The target is a MerR-family transcriptional regulator from Erysipelotrichales, possibly just one domain of it. The site is a largely helical surface with adjoining loops.

Target sequence: MEYTIKEVTKKYNLSASTLRYYEKEGLLPKIKKNQSNQRVYDDDDLSWLDIIMCMRKTGMTIAYIKNYIELCQEGDNTINQRYEIFLKQKEILLLQQQELEKNIETVNYKINLYKEKLLK

Starting binder, a 74-residue minibinder: GLEEALYRLGGIDPELIRRMLQVIYQNRQEDDALIALFSFLEQQGVLPEDEEFLRVVIRFARQAWREYMEYYNQ

Computed backbone of the complex, before any changes:
Amino acid sequence: MEYTIKEVTKKYNLSASTLRYYEKEGLLPKIKKNQSNQRVYDDDDLSWLDIIMCMRKTGMTIAYIKNYIELCQEGDNTINQRYEIFLKQKEILLLQQQELEKNIETVNYKINLYKEKLLK
Amino acid sequence: GLEEALYRLGGIDPELIRRMLQVIYQNRQEDDALIALFSFLEQQGVLPEDEEFLRVVIRFARQAWREYMEYYNQ
């Protein structure tokens, strides 16, 4: 099926400028234009958008996602490189989780401090 | 160029530029700042209509975000 930019922005709750930014950065390499010079998205483009949005949620930069997409397009000889990308991203997320847990502990200490003061 | 267009929008409505900077500065990652700014501008009815204008908005947002993060980290 073919989709207009308005249909895609509505489906994914994205701005049109964000889609054009993804195209400009090379994440959506095969976007076609119709006779009226309007962008036309197909099911393959939406599949790439699903992947892009998932990877963005993990905190990957646009440049890093572009590298991943290029590796996918090169075929099965890049599977190990793709695996390493996700191992590295998992490590980054685990470090962020540790920092968040430490910050929660700091806030909990303050909560307990004032809770005791209020009881007295 | 298109930086002049952004400057003139600020000259007519300087509050718009201030709000753009606020949106940019709320983000810890550069790409998030760009995406948040695009959504904000669309909500304001200010859309980068051509590729040159989009490129200028990207450049503005990147410069503003990087300068702020350098200041914040000092």

All structures and binding changes here are computed predictions, not observations. Each step mutates the incumbent, the best design so far. Residues are the binder's unless assigned to the target.

Problem: E42 packs against target S15, and I58 against target Y21 and K24. Do E to R at position 42 and I to V at position 58 make a better binder?

Solution: No, a far worse one is predicted, with no reliable pose. Reversing a charge and shortening a hydrophobic side chain could each contribute.

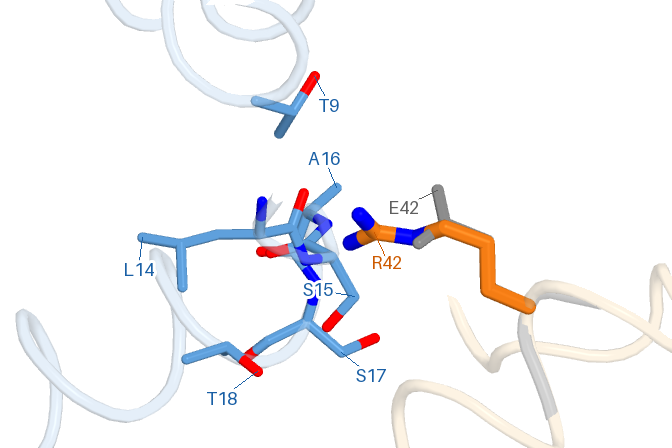
E to R at position 42 near target S15, S17 and T18, with the old side chain gray, the new orange and target residues blue. In every panel, a dashed line is a polar contact in that particular model; the description keeps to bonds found in a majority of the models.

Problem: D31 hydrogen-bonds to target Y21 and the backbone of target I62, while R62 bonds to target Y21 and E25. How do D to N at position 31 and R to T at position 62 affect the bound state?

Solution: It is predicted to be greatly destabilised, and no dependable pose emerges. Both mutations remove charges, but their effects cannot be separated.

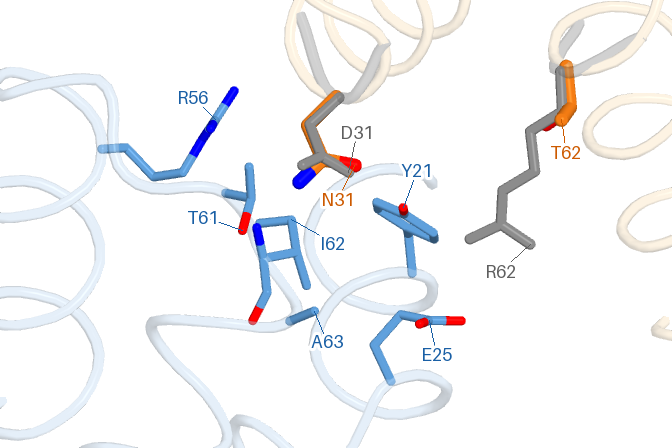
D to N at position 31 and R to T at position 62, with target Y21, E25 and I62.

Problem: E42 touches target S15, and R55 sits near the like-charged target K24. Should I expect E to D at position 42 and R to F at position 55 to boost binding?

Solution: No, expect little change. D42 keeps the contact, while F55 only grazes target K24. Removing the repulsion alone may not be enough.

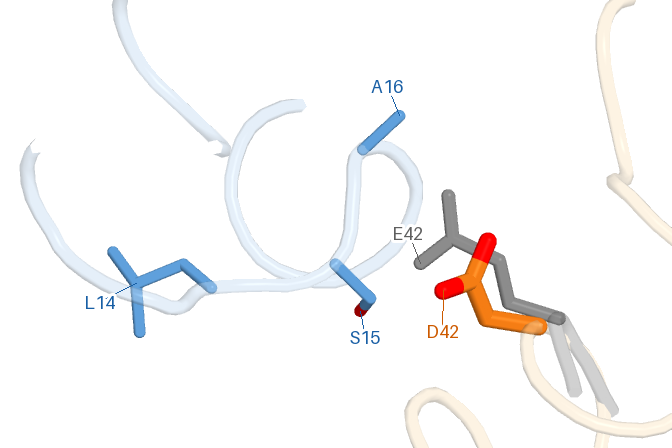
E to D at position 42, beside target S15.

Problem: I35 packs against target T18 and Y22, and R62 bonds to target Y21 and E25. Do I to Q at position 35 and R to V at position 62 improve the binder?

Solution: No, it is predicted to be much worse, with no credible pose. Polar glutamine may suit that packing site poorly, though V62 could share the blame.

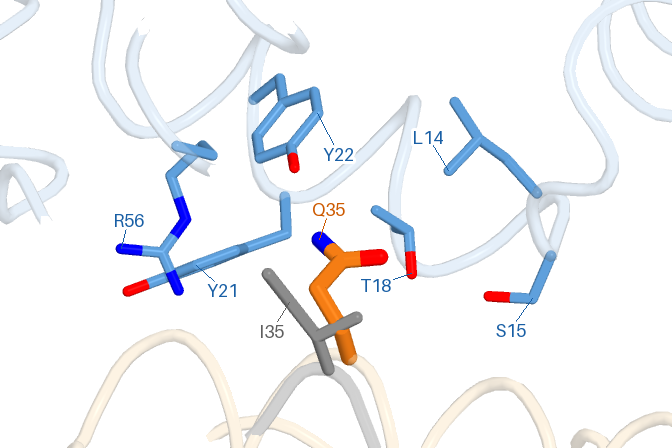
I to Q at position 35, near target T18 and Y22.

Problem: Q26 has no steady target contact, and R55 faces target K24. What do Q to A at position 26 and R to E at position 55 do to the bound state?

Solution: The model predicts stabilisation, and both mutations enter the incumbent. A26 stays off the interface, while E55 packs against target K24 and forms a salt bridge with it. Turning repulsion into attraction is the likely reason.

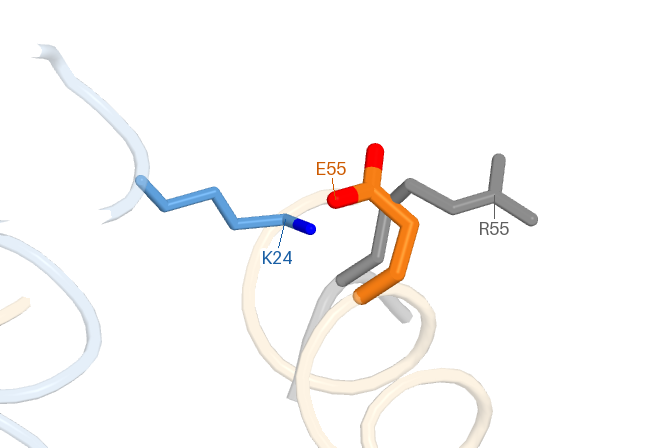
R to E at position 55, beside target K24.

Problem: Q22 lies off the interface, and L54 packs against target R20. Should I expect Q to R at position 22 and L to F at position 54 to boost binding?

Solution: Yes, a boost is predicted, and both are kept. R22 makes no steady contact, but F54 spreads across target R20, Y21 and K24. This broader packing probably outweighs losses elsewhere, including D31's hydrogen bond to target Y21.

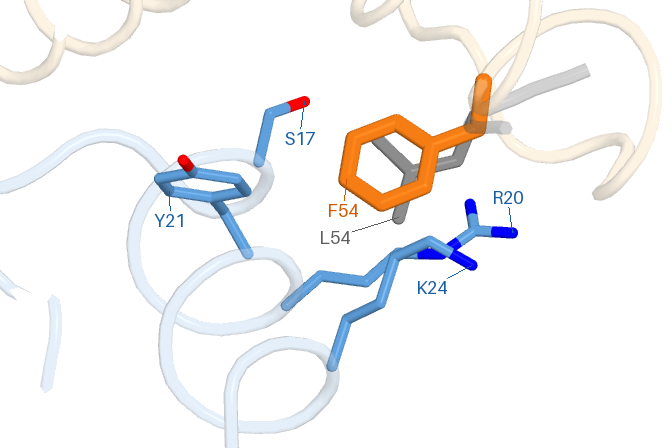
L to F at position 54, with target R20, Y21 and K24.

Problem: F38 packs against target S17 and Y21, and E49's backbone hydrogen-bonds to target R20. Do F to L at position 38 and E to D at position 49 make a better binder?

Solution: No, a worse one is predicted. D49 keeps the backbone bond, but L38 loses target S17 and nearby contacts rearrange. Leucine may cover this surface less well than a ring.

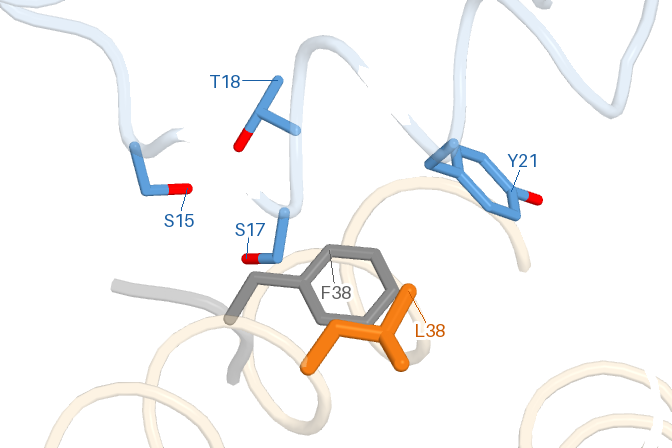
F to L at position 38, with target S17, T18 and Y21.

Problem: Q29 hydrogen-bonds to target R56 and the backbone of target G59, and R62 bonds to target Y21 and E25. How do Q to P at position 29 and R to L at position 62 affect the bound state?

Solution: It is destabilised in the prediction. Neither new residue holds a steady contact, though D31 gains a salt bridge to target R56. Losing polar groups at both positions, or proline's constraint on the loop, may be responsible.

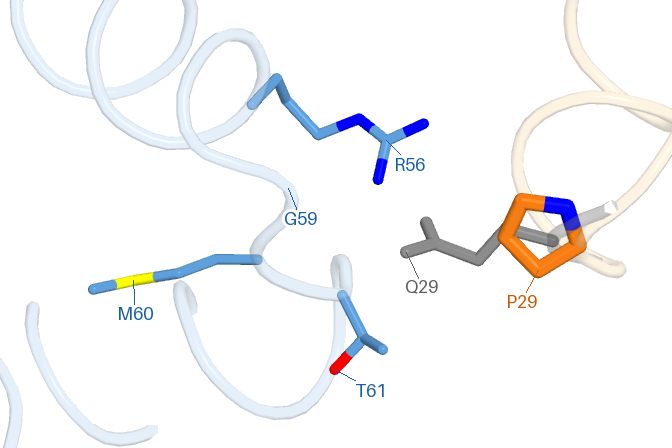
Q to P at position 29, near target R56 and G59.

Problem: S39 grazes target S15, and P48's backbone hydrogen-bonds to target R20. Should I expect S to F at position 39 and P to L at position 48 to boost binding?

Solution: No, expect a decline. L48 keeps the backbone bond, F39 finds no steady partner, and I35 shifts from target Y22 to Y21. Added bulk or a looser loop may disturb the fit.

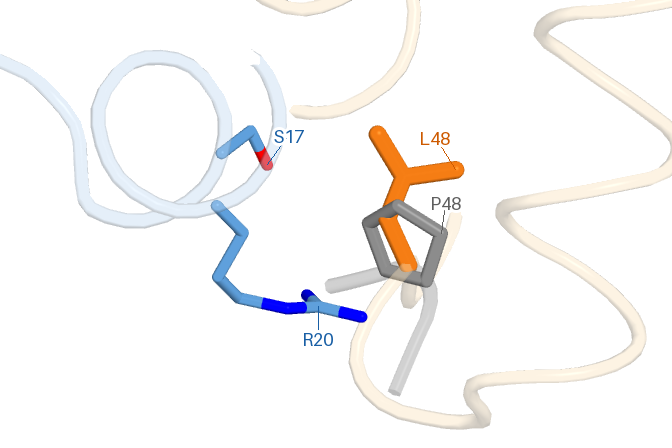
P to L at position 48, near target S17 and R20.

Problem: I35 packs against target T18 and Y22, and F54 against target R20, Y21 and K24. Do I to P at position 35 and F to V at position 54 improve the binder?

Solution: No, it is predicted to be far worse. P35 retains only target T18, and V54 only target R20. Both lose tyrosine packing, and proline probably strains its helix.

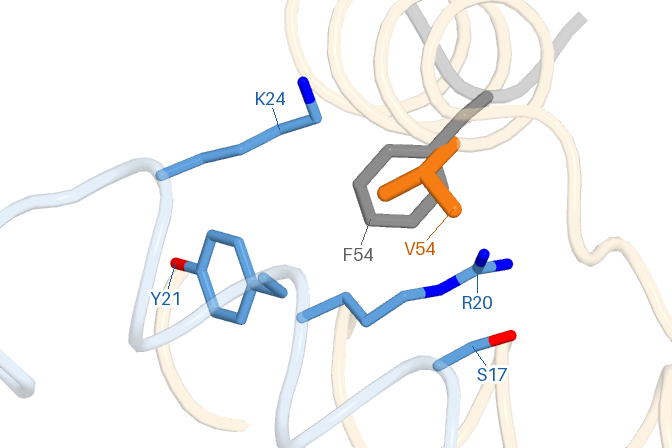
F to V at position 54, with target R20, Y21 and K24.

Problem: D50 brushes target R20, and F54 covers target R20, Y21 and K24. What do D to Q at position 50 and F to W at position 54 do to the bound state?

Solution: Destabilisation is predicted. Q50 has no steady contact, and both W54 and I58 lose target K24. Tryptophan may be too large, though the lost acid could also matter.

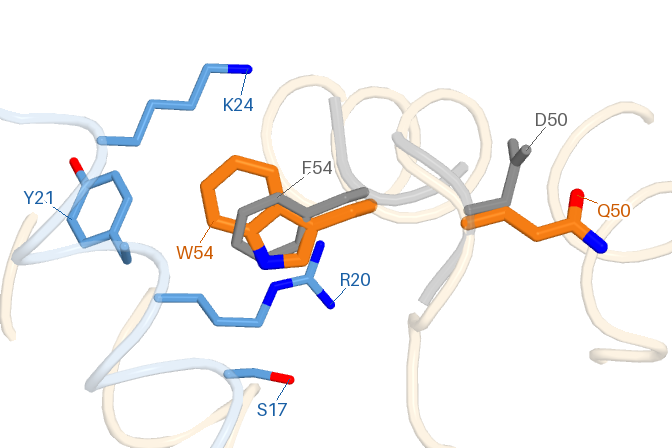
F to W at position 54 and D to Q at position 50, with target R20, Y21 and K24.

Problem: S39 grazes target S15, and R62 hydrogen-bonds to target Y21 and salt-bridges to target E25. Should I expect S to A at position 39 and R to K at position 62 to boost binding?

Solution: Yes, the model predicts a boost, and both join the incumbent. A39 still grazes target S15, while K62 gives up arginine's bonds and merely brushes target Y21. The contacts do not explain the gain, though alanine generally favours helices.

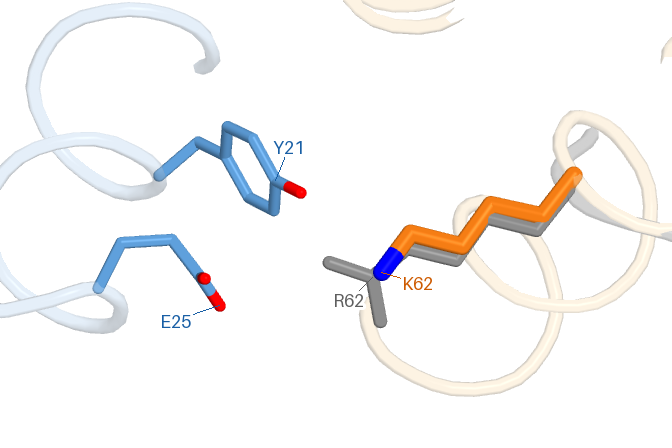
R to K at position 62, near target Y21 and E25.

Problem: Neither A64 nor Y71 steadily touches the target. Do A to T at position 64 and Y to R at position 71 make a better binder?

Solution: No, a worse one is predicted. Both remain off the interface, yet F38 loses target S17 and E42 moves from target S15 to S17. The effect may be indirect, since threonine suits helices less than alanine.

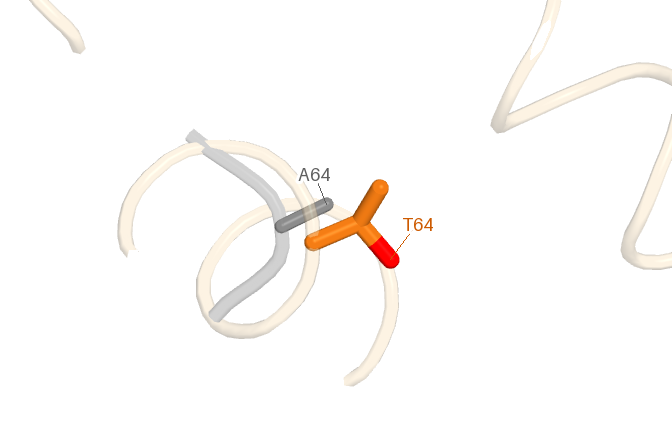
A to T at position 64, with no target residue close enough to draw.

Problem: L21 and R22 have no steady target contacts. How do L to K at position 21 and R to Q at position 22 affect the bound state?

Solution: It is predicted to be essentially unaltered, and neither new residue engages the target. Restoring Q22 at no apparent cost suggests that F54 drove the gain when those positions changed together.

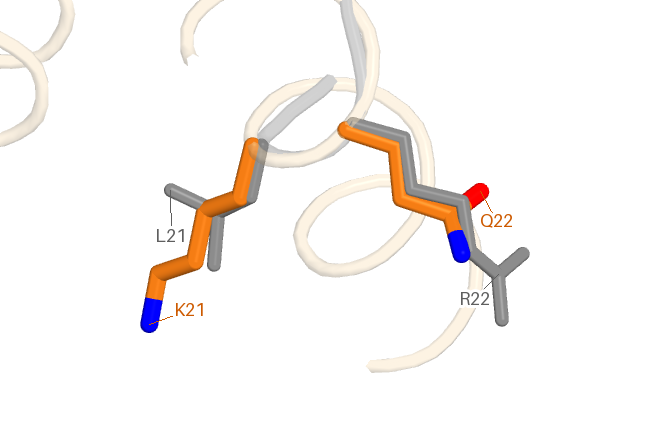
L to K at position 21 and R to Q at position 22, with no target residue nearby.

Problem: Y7 and L21 lie off the interface. Should I expect Y to H at position 7 and L to K at position 21 to boost binding?

Solution: No, expect about the same. Neither replacement contacts the target steadily, which probably explains the tolerance.

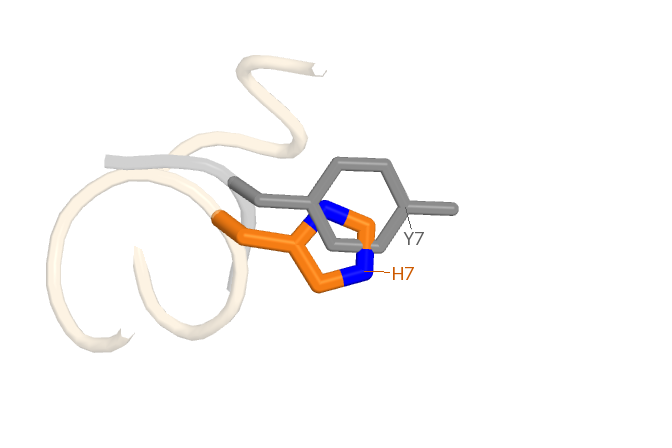
Y to H at position 7, with no target residue nearby.

Problem: Q29 hydrogen-bonds to target R56 and G59, while E70 has no steady contact. Do Q to N at position 29 and E to R at position 70 improve the binder?

Solution: No, it is predicted to be much the same. N29 only skims target R56, and R70 stays off the interface. Glutamine's bonds therefore seem dispensable.

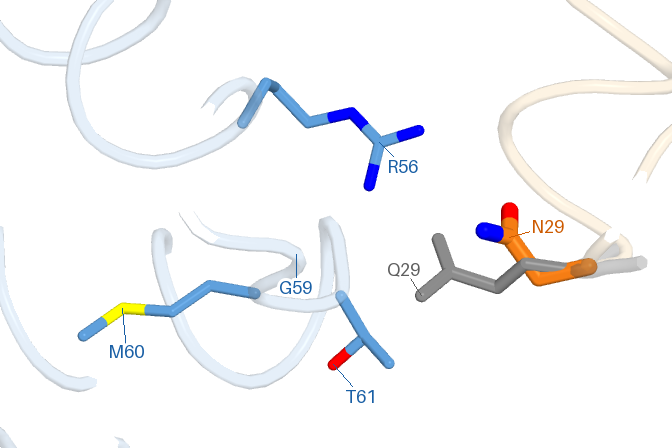
Q to N at position 29, near target R56 and G59.

Problem: D32 salt-bridges to target R56, and F54 packs against target S17, R20 and Y21. What do D to Y at position 32 and F to E at position 54 do to the bound state?

Solution: Strong destabilisation is predicted. Y32 trades the salt bridge for packing and a hydrogen bond to target R56's backbone. E54 bonds to target S17 and R20 but loses target Y21, while E51 loses its bridge to target R20. The new contacts apparently cannot replace the old charge pairs and aromatic packing.

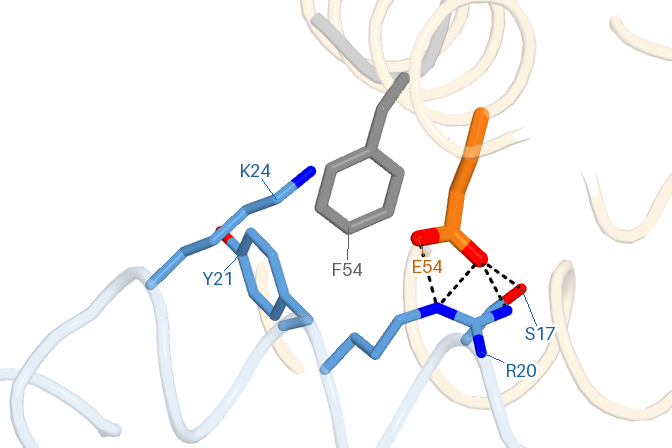
F to E at position 54, with target S17, R20 and Y21.

Problem: D32 pairs with target R56, and E42 touches target S15. Should I expect D to Q at position 32 and E to N at position 42 to boost binding?

Solution: No, expect a steep decline, with no trustworthy pose. Both mutations remove an acid, and either loss could matter.

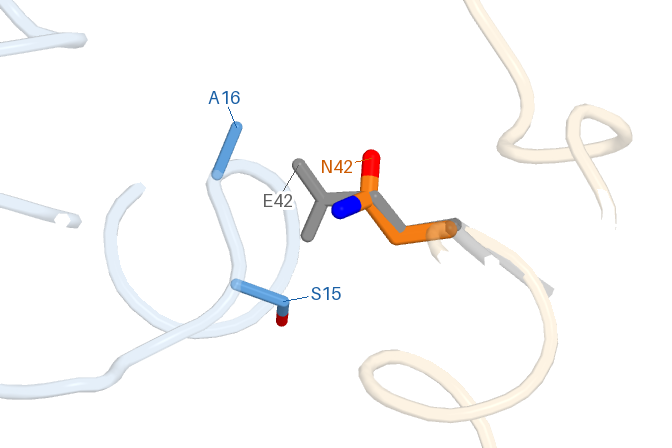
E to N at position 42, near target S15 and A16.

Problem: L34 packs against target Y21, and F38 against target S17, T18 and Y21. Do L to I at position 34 and F to Y at position 38 make a better binder?

Solution: No, a far worse one is predicted. I34 keeps its contact, but Y38 retains only target S17, and I35 loses target Y22. The added hydroxyl or isoleucine's branching may upset a snug fit.

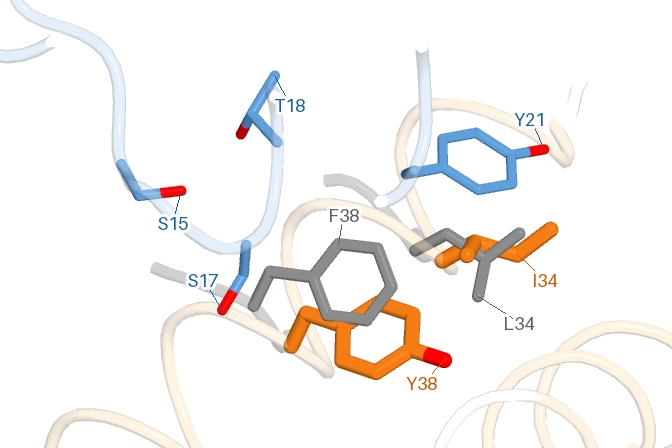
F to Y at position 38 and L to I at position 34, with target S17, T18 and Y21.

The best design carries A26, E55, R22, F54, A39 and K62. It is predicted to bind far better than the start, with a confidently modelled interface.

Final sequence: GLEEALYRLGGIDPELIRRMLRVIYANRQEDDALIALFAFLEQQGVLPEDEEFFEVVIRFAKQAWREYMEYYNQ

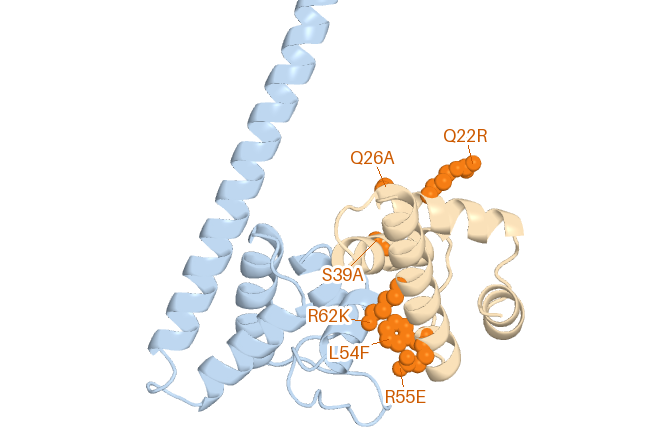
The final complex, with the target pale blue, the binder pale orange and side chains that differ from the start as orange spheres.

The predictions favour hydrophobic packing around target T18, Y21 and Y22, supplied by L34, I35, F38, F54 and I58. Phenylalanine is preferred at positions 38 and 54, where smaller, larger and more polar residues all appear in weaker designs.

Around that core, they favour acids facing the target's basic residues: D31 and D32 at target R56, E51 at target R20 and K24, and E55 at target K24. The backbones of P48 and E49 also hold target R20. An acid seems preferable at position 42, a small residue at 39 and a positive charge at 62.

They disfavour a positive charge facing target K24, proline at 29 or 35, and trading aromatic packing for polar bonds. Since mutations came in pairs, each single-position preference remains an inference.